The target was a helix-turn-helix DNA binding domain protein from an unclassified Nitunavirus.

Target sequence: MQSKTTMQILHDHMMAIQKIDWICKRARIHGVDIDDIAEIEEMVDLALGRDKEVREGMKERYGHK

Starting antibody Fv, with VH and VL each numbered sequentially: VH: QVQLVQSGAEVKKPGSSVKVSCKASGGSISYRLVSWVRQAPGQGLEWMGWILPRYDITNYAQKFQGRVIITADESSNTAYMELNSLKSEDTAVYYCAKGTNVISGFSGYEYIFALDIWGQGTMVTVSS VL: DIVLTQTPLSLPVSLGDQASISCRSSQSLLDSDGINRLHWYLQKPGQSPKLLIYKASNRDSGVPDRFSGSGSGTDFTLKISRVEAEDLGVYFCSQDDRSARLTFGAGTKLELK

In silico complex, binder last:
């Protein structure tokens, strides 16, 4: 059962776009930071509804076994 | 740019505990690895453990397993390190440091654990 | 755990000298992605460590080009082409293995003769 509503999906899109916009503007002024690509990728994953799979993958890679 | 500000120096007795805070500004700790590293007077750097706050994943150096607890509070943008059963050899400066951002997703990524931003350090002195 | 051995432990120099610091790893730090997971830090007296070089050869933002890192696998070198007073301090190498456990070398103190 999908747990995200249409309103939650729209919210996630808006948050992701706003954060990416901030990263790009900051990078244009101050240069690209070591973290900028990773932050953008995380926001794209949120917007594409991949956040659950990412969390599971992170726990598999770095979690206790 | 992210900045890390740590709590103030502490003087502790053997057998007690200390909890050091590390507050971030200029960026969220939710997407960042926060590592704790200590340095005894005149000595080198010793990694204690890290936390990935967004995923609530911790990893501890074997030497500190069972004595160290690393936590984070995303709402206050603060990480914590608690060291229990203090001994005189625990006298050191304790640093928090930010790792590189997580490259997340399903293809072609891993963490790079270079510590690019460090807190100012917190001196913890353990003496009777 | 992976052991990092730095040589020398103390490196006396005159300003303007070239300096070379070695870090050797007990296991290869070259991962399957072709990345050498070896990083260099400088700690000036009374200060927190600062990142200089990541992934063996990449300078962090703001690090002068007189600093260069090289090496692969188990043998790594940090070079300073012309030592300045601001470069004095203790240099540490560090590694992060694929399970993300970090270790540090013992440090190399760069100091004036």
């Amino acid at each position: 059962m999908q747990s995200k509503t249409t309103m939650q999906i729209l919210h996630d899109h808006m948050m992701a776009i706003q954060k990416i916009d901030w990263i790009c503007k900051r990078a244009r002024i101050h240069g690209v930071d070591i973290d900028d690509i990773a932050e953008i990728e995380e926001m794209v994953d949120l917007a594409l509804g991949r956040d659950k799979e990412v969390r599971e993958g992170m726990k598999e890679r770095y979690g206790h076994k | 740019q992210v900045q890390l500000v740590q709590s103030g120096a502490e003087v502790k007795k053997p057998g007690s505990s200390v909890k050091v805070s590390c507050k971030a500004s200029g960026g969220s700790i939710s997407y960042r690895l926060v590592s704790w590293v200590r340095q005894a007077p005149g000595q080198g750097l010793e990694w204690m453990g890290w936390i990935l706050p967004r995923y609530d994943i911790t990893n501890y150096a074997q030497k500190f397993q069972g004595r160290v607890i690393i936590t984070a509070d995303e709402s206050s943008n603060t990480a914590y390190m608690e060291l229990n059963s203090l001994k005189s050899e625990d006298t050191a400066v304790y640093y928090c440091a930010k790792g590189t951002n997580v490259i997340s997703g399903f293809s072609g990524y891993e963490y790079i654990f270079a510590l690019d931003i460090w807190g100012q350090g917190t001196m913890v002195t353990v003496s009777s | 755990d992976i052991v990092l051995t730095q040589t020398p432990l103390s490196l006396p120099v005159s300003l303007g000298d070239q300096a070379s610091i070695s870090c050797r790893s007990s296991q290869s730090l070259l991962d399957s992605d072709g990345i050498n997971r070896l990083h260099w830090y400088l700690q000036k007296p009374g200060q927190s460590p600062k990142l200089l070089i990541y992934k063996a050869s990449n300078r962090d933002s703001g690090v002068p080009d007189r600093f260069s890192g090289s090496g692969s696998g188990t043998d790594f070198t940090l070079k300073i082409s012309r030592v300045e007073a601001e470069d004095l301090g203790v240099y540490f190498c560090s590694q992060d293995d694929r399970s993300a456990r970090l270790t540090f070398g013992a440090g190399t103190k760069l100091e004036l003769k």

All structures and binding effects described here were predicted by computation, and none was measured.

## Variant 1: VH S107A

VH S107A left computed binding about level with the starting design, which stayed the reference. The mutation removed a hydroxyl from CDR-H3. Neither design could be placed reliably on the target, so there were no contacts to interpret.

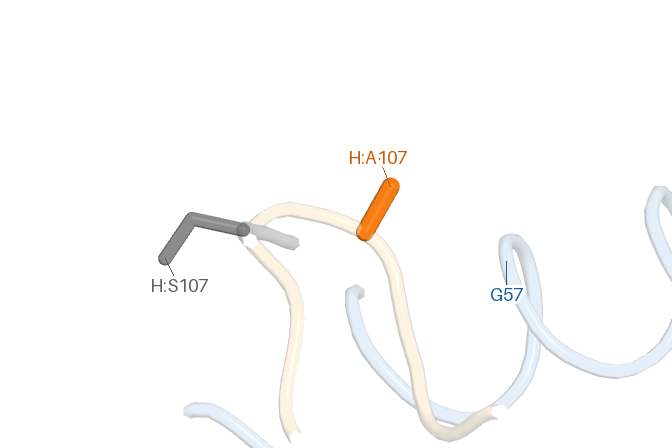
VH S107A near target Gly57, with the old binder laid onto the new pose, the old side chain gray, the new one orange and target residues blue. In every panel, a dashed line is a polar contact in that particular model; the text goes by what most predictions agree on, which may be fewer bonds.

## Variant 2: VH N101K

With VH N101K, computed binding was essentially unchanged. The new CDR-H3 lysine did take a defined position, lying against target Ala38 and forming a salt bridge with Glu42. That pairing alone brought no clear gain, and the mutation was not kept.

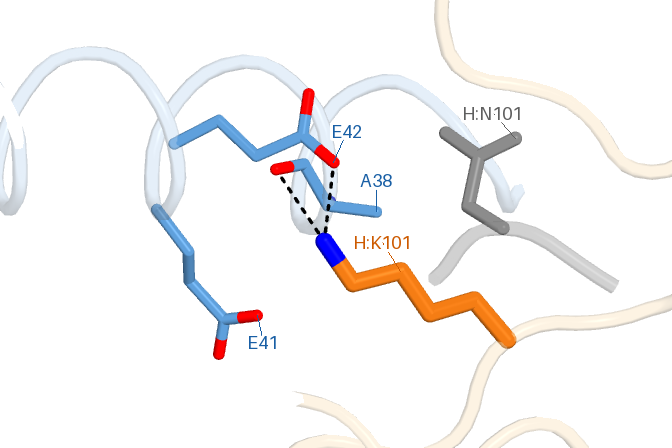
VH N101K beside target Ala38, Glu41 and Glu42, with the old binder laid onto the new pose.

## Variant 3: VH I57R/Y109F/Y111W

VH I57R/Y109F/Y111W was expected to be a weaker binder and was dropped. It added a charge to CDR-H2 and altered two CDR-H3 aromatics. The binding mode remained uncertain, so contacts could not explain the decline.

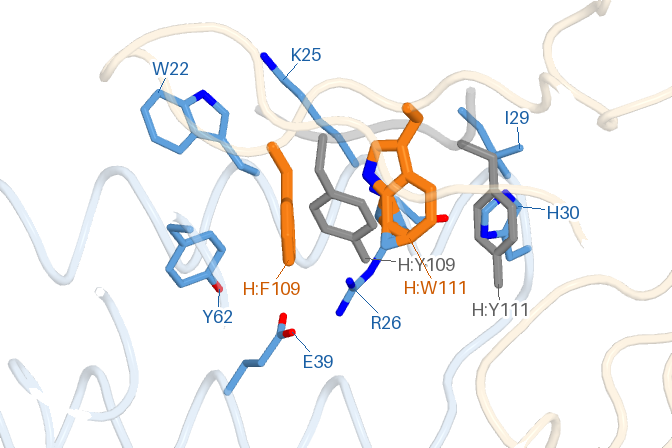
VH Y109F/Y111W with target residues including Trp22, Arg26, His30 and Tyr62, the old binder laid onto the new pose.

## Variant 4: VH I57F/F106D

Computed binding went down with VH I57F/F106D. CDR-H2 gained an aromatic ring while CDR-H3 traded one for a carboxylate. With no dependable model of the complex, neither mutation could be blamed, and the reference stood.

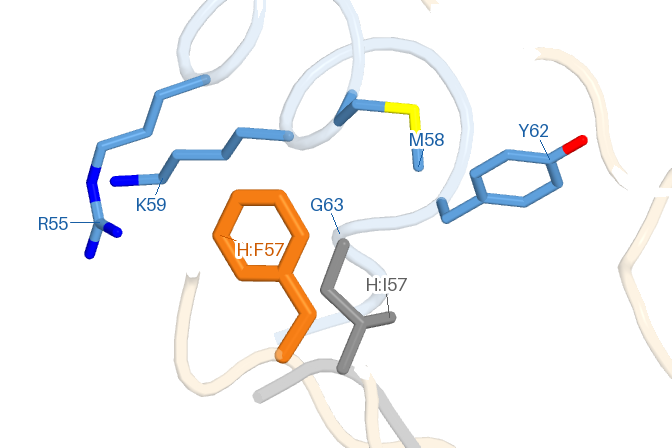
VH I57F near target Arg55, Met58, Lys59 and Tyr62.

## Variant 5: VH D116L

VH D116L was expected to bind about as well as the reference. Replacing this acid at the base of CDR-H3 with leucine did not settle the antibody's position on the target, and the mutation was set aside.

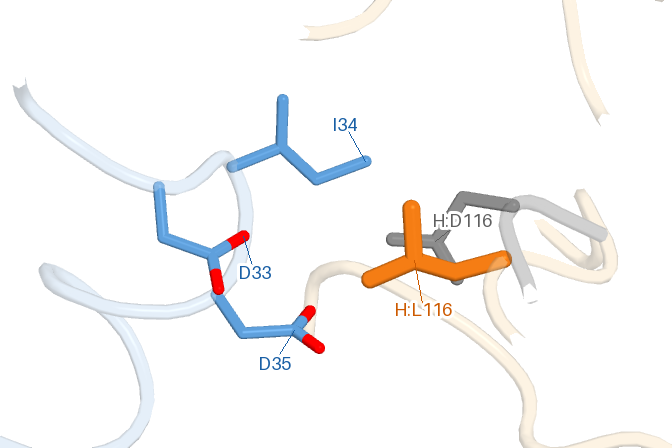
VH D116L near target Asp33, Ile34 and Asp35.

## Variant 6: VH R32K/N101K/I103K

For VH R32K/N101K/I103K, computed binding went up, and the variant became the reference. The complex was now well defined, with the lysines along an acidic target helix. VH Lys32, in CDR-H1, paired with target Glu39, despite the like charge of Lys19 nearby. VH Lys101 lay over target Ala38 and Glu39 and bridged to Glu42, while VH Lys103 rested against target Glu41 and paired with Asp45.

Charge complementarity was the likely reason. Since N101K alone had made little difference, the gain apparently needed one or both of its companions.

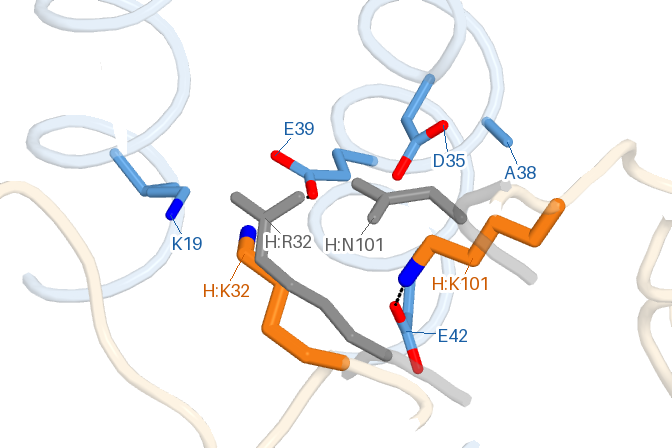
VH R32K/N101K among target Lys19, Asp35, Ala38, Glu39 and Glu42.

## Variant 7: VH T100D/K101N

VH T100D/K101N sent computed binding sharply down and was discarded. In the reference, VH Thr100 touched target Ile34 and VH Lys101 paired with target Glu42. The variant had no reliable placement. Removing a positive charge and adding a negative one beside an acidic surface probably hurt, though the effects could not be separated.

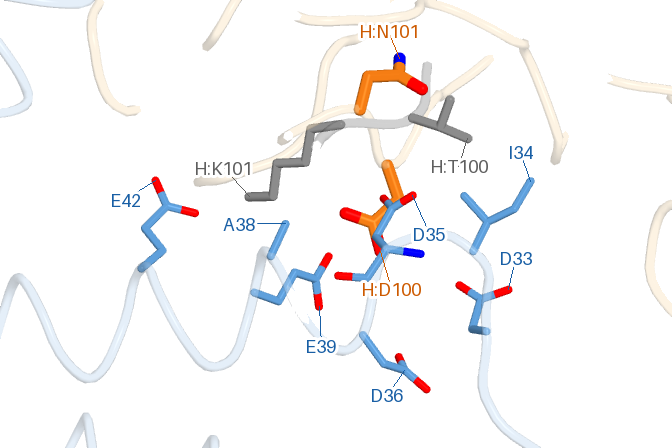
VH T100D/K101N near target Asp33, Ile34, Asp35 and Glu42, with the variant laid onto the earlier design's pose.

## Variant 8: VH T100G/S107G/Y109S

VH T100G/S107G/Y109S was expected to be a weaker binder, and the reference was retained. VH Tyr109 had lain against target Glu41, Glu42, Val54 and Met58, hydrogen bonding to Asp45 and the helix backbone. VH Thr100 had met target Ile34, whereas VH Ser107 only grazed the surface. The binding mode became uncertain, plausibly because the ring was gone and the glycines loosened CDR-H3.

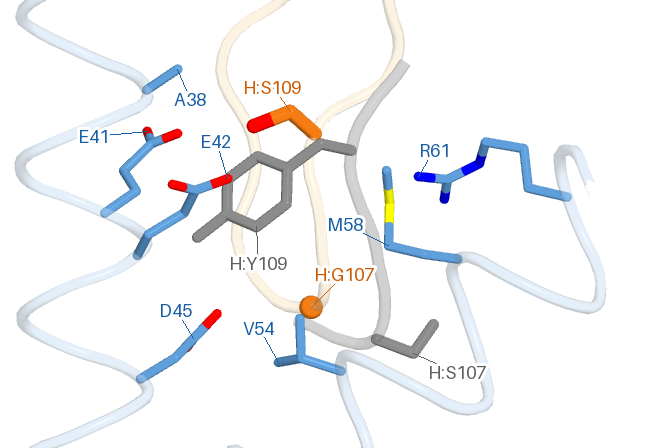
VH S107G/Y109S near target Glu41, Glu42, Asp45, Val54 and Met58.

## Variant 9: VH E110Y

Computed binding rose with VH E110Y, which was carried forward. VH Glu110 had formed a salt bridge with target Arg61. The tyrosine instead settled among target Ala38, Glu41, Glu42, Val54 and Met58. It hydrogen bonded to Asp45 and the backbone of Glu41 and Glu42, and its own backbone bonded to target Tyr62.

This was largely the site VH Tyr109 had occupied. That residue gave up target Asp45 and Val54 and engaged Arg61, while VH Asn59 gained a hydrogen bond to the target Tyr62 backbone. Tyrosine probably suited the site by offering a ring to its nonpolar surface and a hydroxyl to its polar groups, and the rearrangement evidently outweighed the lost salt bridge.

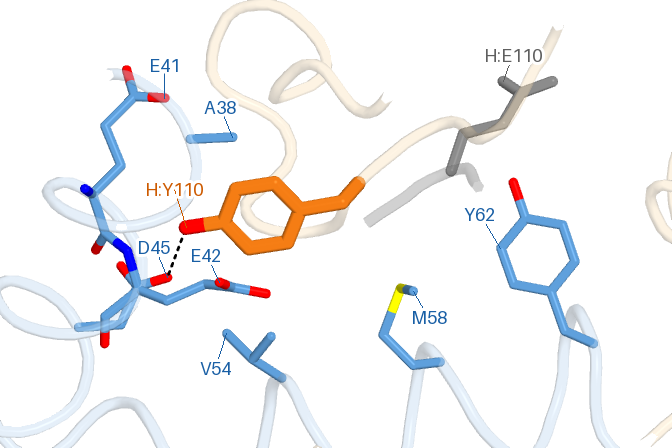
VH E110Y among target Ala38, Glu41, Glu42, Asp45, Val54, Met58 and Tyr62.

## Variant 10: VH I57T/T58V with VL R98N

VH I57T/T58V with VL R98N lowered computed binding and was not kept. VH Ile57 had covered target Met58, Lys59 and Tyr62, but threonine reached only Tyr62. VH position 58 stayed marginal. VL Arg98 had lain against target Arg61 and bonded to it through its backbone, whereas asparagine merely brushed target Tyr62. The hydrogen bonds from VH Asn59 and VH Tyr109 also disappeared. Thinner coverage of this end of the target probably cost more than relieving the arginine repulsion gained.

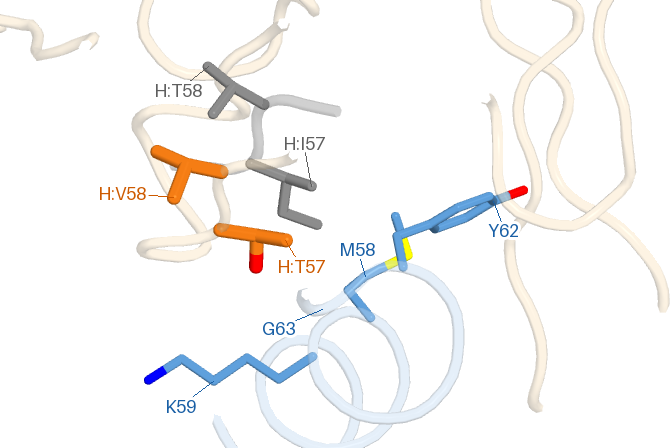
VH I57T/T58V near target Met58, Lys59, Tyr62 and Gly63.

## Variant 11: VH K98Y with VL A100L

VH K98Y with VL A100L was expected to be a much weaker binder and was rejected. VH Lys98 had formed salt bridges with Asp33 and Asp35 of the target, and VL Ala100 had sat against target Tyr62. The complex could no longer be modelled with confidence. Lost charge pairing, crowding by leucine or both may have been responsible.

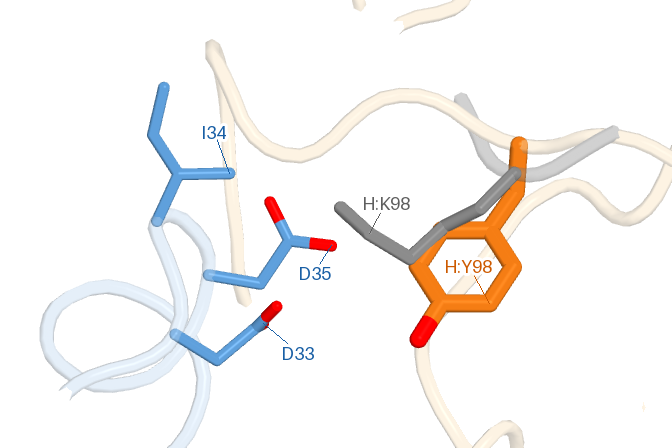
VH K98Y near target Asp33, Ile34 and Asp35, with the variant laid onto the earlier design's pose.

## Variant 12: VH Y31S/K103E with VL R101G

Computed binding fell steeply for VH Y31S/K103E with VL R101G, leaving the reference in place. VH Tyr31 had contacted target Lys19, Glu39 and Met43, and VH Lys103 had paired with target Asp45. VL Arg101 had made no lasting contact. No trustworthy binding mode remained. Reversing the charge opposite target Glu41 and Asp45 was a plausible cause, as was shrinking VH position 31.

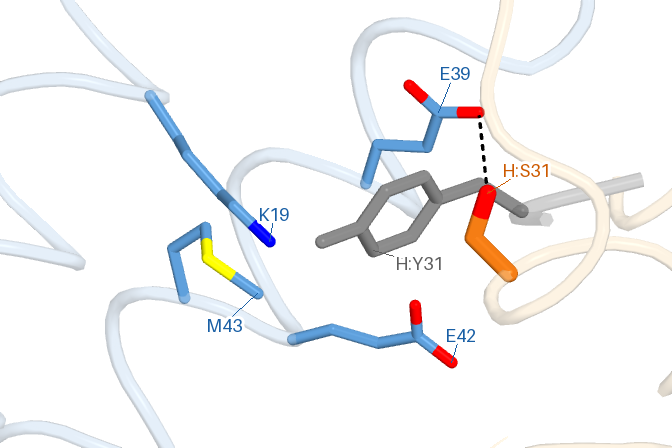
VH Y31S near target Lys19, Glu39, Glu42 and Met43.

## Variant 13: VH K103Y/Y110A with VL R98G

VH K103Y/Y110A with VL R98G was expected to be a weaker binder and went no further. VH Tyr103 lay along target Ala38, Glu41 and Asp45, with a hydrogen bond to Asp45 replacing the salt bridge. VH Ala110 gave up the tyrosine's extensive contacts and only skimmed target Arg61 and Tyr62. VL Gly98, VH Tyr109 and VH Tyr111 all lost hold of target Arg61. Removing the VH Tyr110 ring probably contributed, though its share was not isolated.

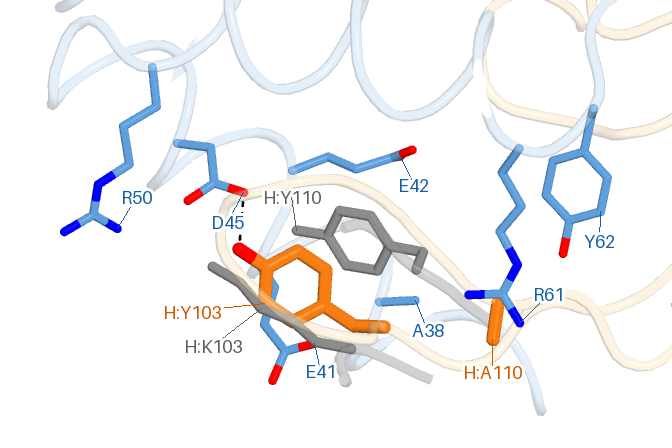
VH K103Y/Y110A near target Ala38, Glu41, Asp45, Arg61 and Tyr62.

## Variant 14: VH K32I/R54L/T100L

With VH K32I/R54L/T100L, computed binding went far down, and the variant was dropped. VH Lys32 had paired with target Glu39, VH Arg54 with target Glu42 and Asp51, and VH Thr100 had touched target Ile34. The antibody's placement became unreliable. Removing two positive charges facing acidic residues may explain this, although a poor fit of VH Leu100 could not be excluded.

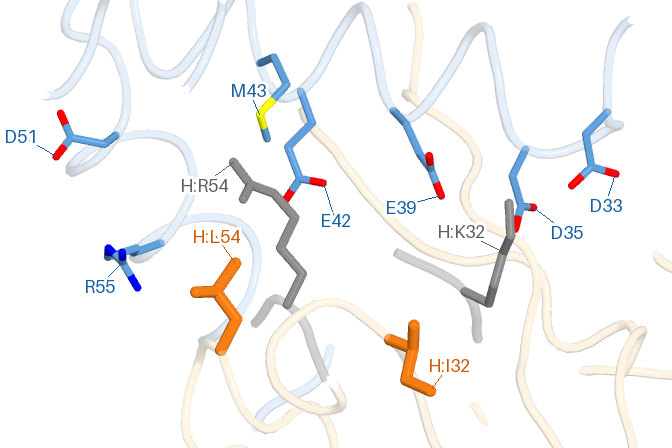
VH K32I/R54L near target Glu39, Glu42, Asp51 and Arg55.

## Variant 15: VH G26S/Y31M/V102I

VH G26S/Y31M/V102I was expected to be a stronger binder and became the reference. VH Ser26 rested against target Arg26, which glycine had only grazed. VH Met31 kept the tyrosine's contacts with target Glu39 and Met43, and exchanged Lys19 for Glu42. VH Ile102, like the valine, scarcely reached target Ala38. A closer CDR-H1 fit was a reasonable inference, but the credit belonged to the set.

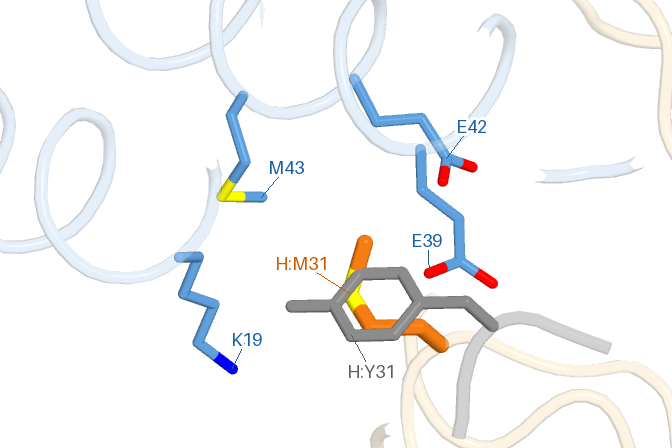
VH Y31M near target Lys19, Glu39, Glu42 and Met43.

## Variant 16: VH N59H/K103R/Y110N

Computed binding declined with VH N59H/K103R/Y110N, so the reference held. VH His59 preserved the hydrogen bond to the target Tyr62 backbone, and VH Arg103 preserved the salt bridge with target Asp45. VH Asn110, however, left the tyrosine's site and bonded to target Arg61, while VH Lys101 shifted from target Ala38 and Glu42 toward Asp35 and Glu39. As in variant 13, vacating the aromatic site seemed the likeliest cost.

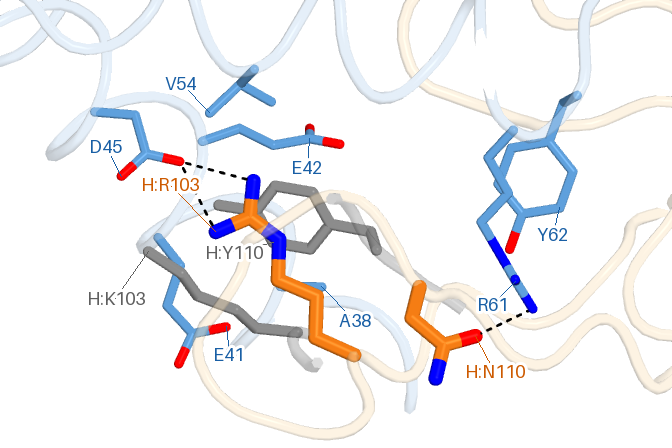
VH K103R/Y110N near target Glu41, Glu42, Asp45, Val54 and Arg61.

## Variant 17: VH R54K

VH R54K barely moved computed binding and was not adopted. The lysine still lay against target Glu42 and bonded through its backbone to target Arg55, but it lacked the arginine's salt bridges with Glu42 and Asp51. Those pairings therefore appeared dispensable, at least while a long, positive side chain remained.

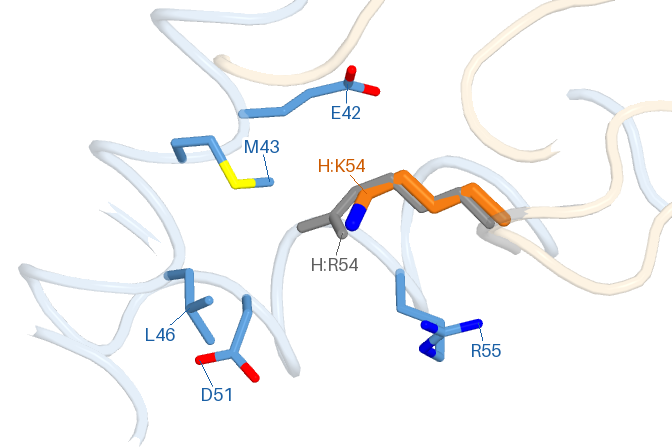
VH R54K near target Glu42, Asp51 and Arg55.

## Variant 18: VH T100I with VL D60F

For VH T100I with VL D60F, computed binding went up, and both mutations were kept. VH Ile100 contacted target Ile34 as threonine had, keeping the branched shape without the hydroxyl. VL Phe60 lightly touched the same target residue, where aspartate had made no persistent contact. A less polar setting for Ile34, or less negative charge near its acidic neighbours, may have helped. The contacts changed too little to decide.

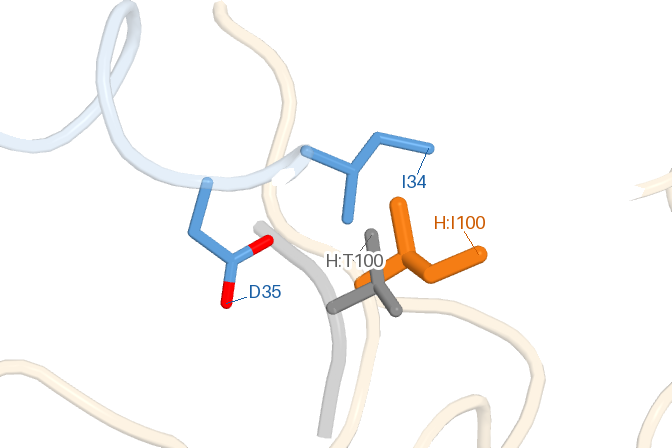
VH T100I beside target Ile34 and Asp35.

## Final design and what the target wants

Variant 18 was the best overall and was expected to be a much stronger binder than the start. It carried VH G26S/Y31M/R32K/T100I/N101K/V102I/I103K/E110Y and VL D60F.

Final sequence: VH: QVQLVQSGAEVKKPGSSVKVSCKASSGSISMKLVSWVRQAPGQGLEWMGWILPRYDITNYAQKFQGRVIITADESSNTAYMELNSLKSEDTAVYYCAKGIKIKSGFSGYYYIFALDIWGQGTMVTVSS VL: DIVLTQTPLSLPVSLGDQASISCRSSQSLLDSDGINRLHWYLQKPGQSPKLLIYKASNRFSGVPDRFSGSGSGTDFTLKISRVEAEDLGVYFCSQDDRSARLTFGAGTKLELK

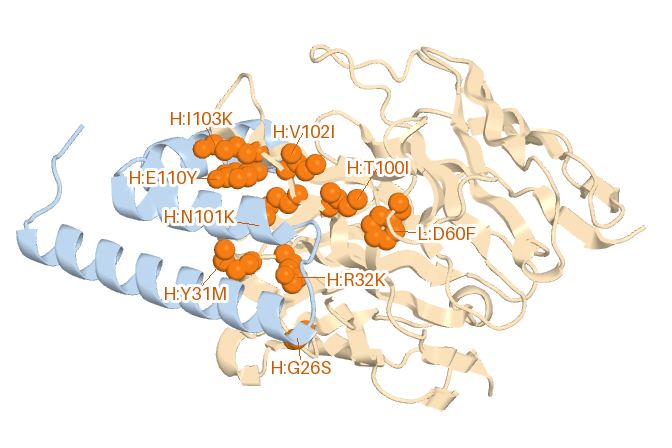
The final complex, with the target pale blue, the binder pale orange and side chains that differ from the start as orange spheres.

The predictions favored positive side chains along the target's acidic stretch: VH Lys98 opposite Asp33 and Asp35, VH Lys32 opposite Glu39, VH Lys101 opposite Glu42 and VH Lys103 opposite Asp45. Either arginine or lysine served at VH position 54. The clearest single gain was tyrosine at VH position 110, filling the site between target Glu41, Glu42, Asp45, Val54 and Met58.

Around this core, the favored design used nonpolar side chains: VH Met31 by target Met43, VH Ile57 across target Met58, Lys59 and Tyr62, and VH Ile100 by target Ile34. VL Arg98 and VL Ala100 helped cover target Arg61 and Tyr62.

The predictions argued against acids at VH positions 100 and 103, removal of the interface lysines, and small side chains at VH positions 31, 109 and 110. Nonpolar character alone was no guarantee, since a variant with VH Leu100 also fared badly. These cautions came from combined mutations, so they were less certain for any single position.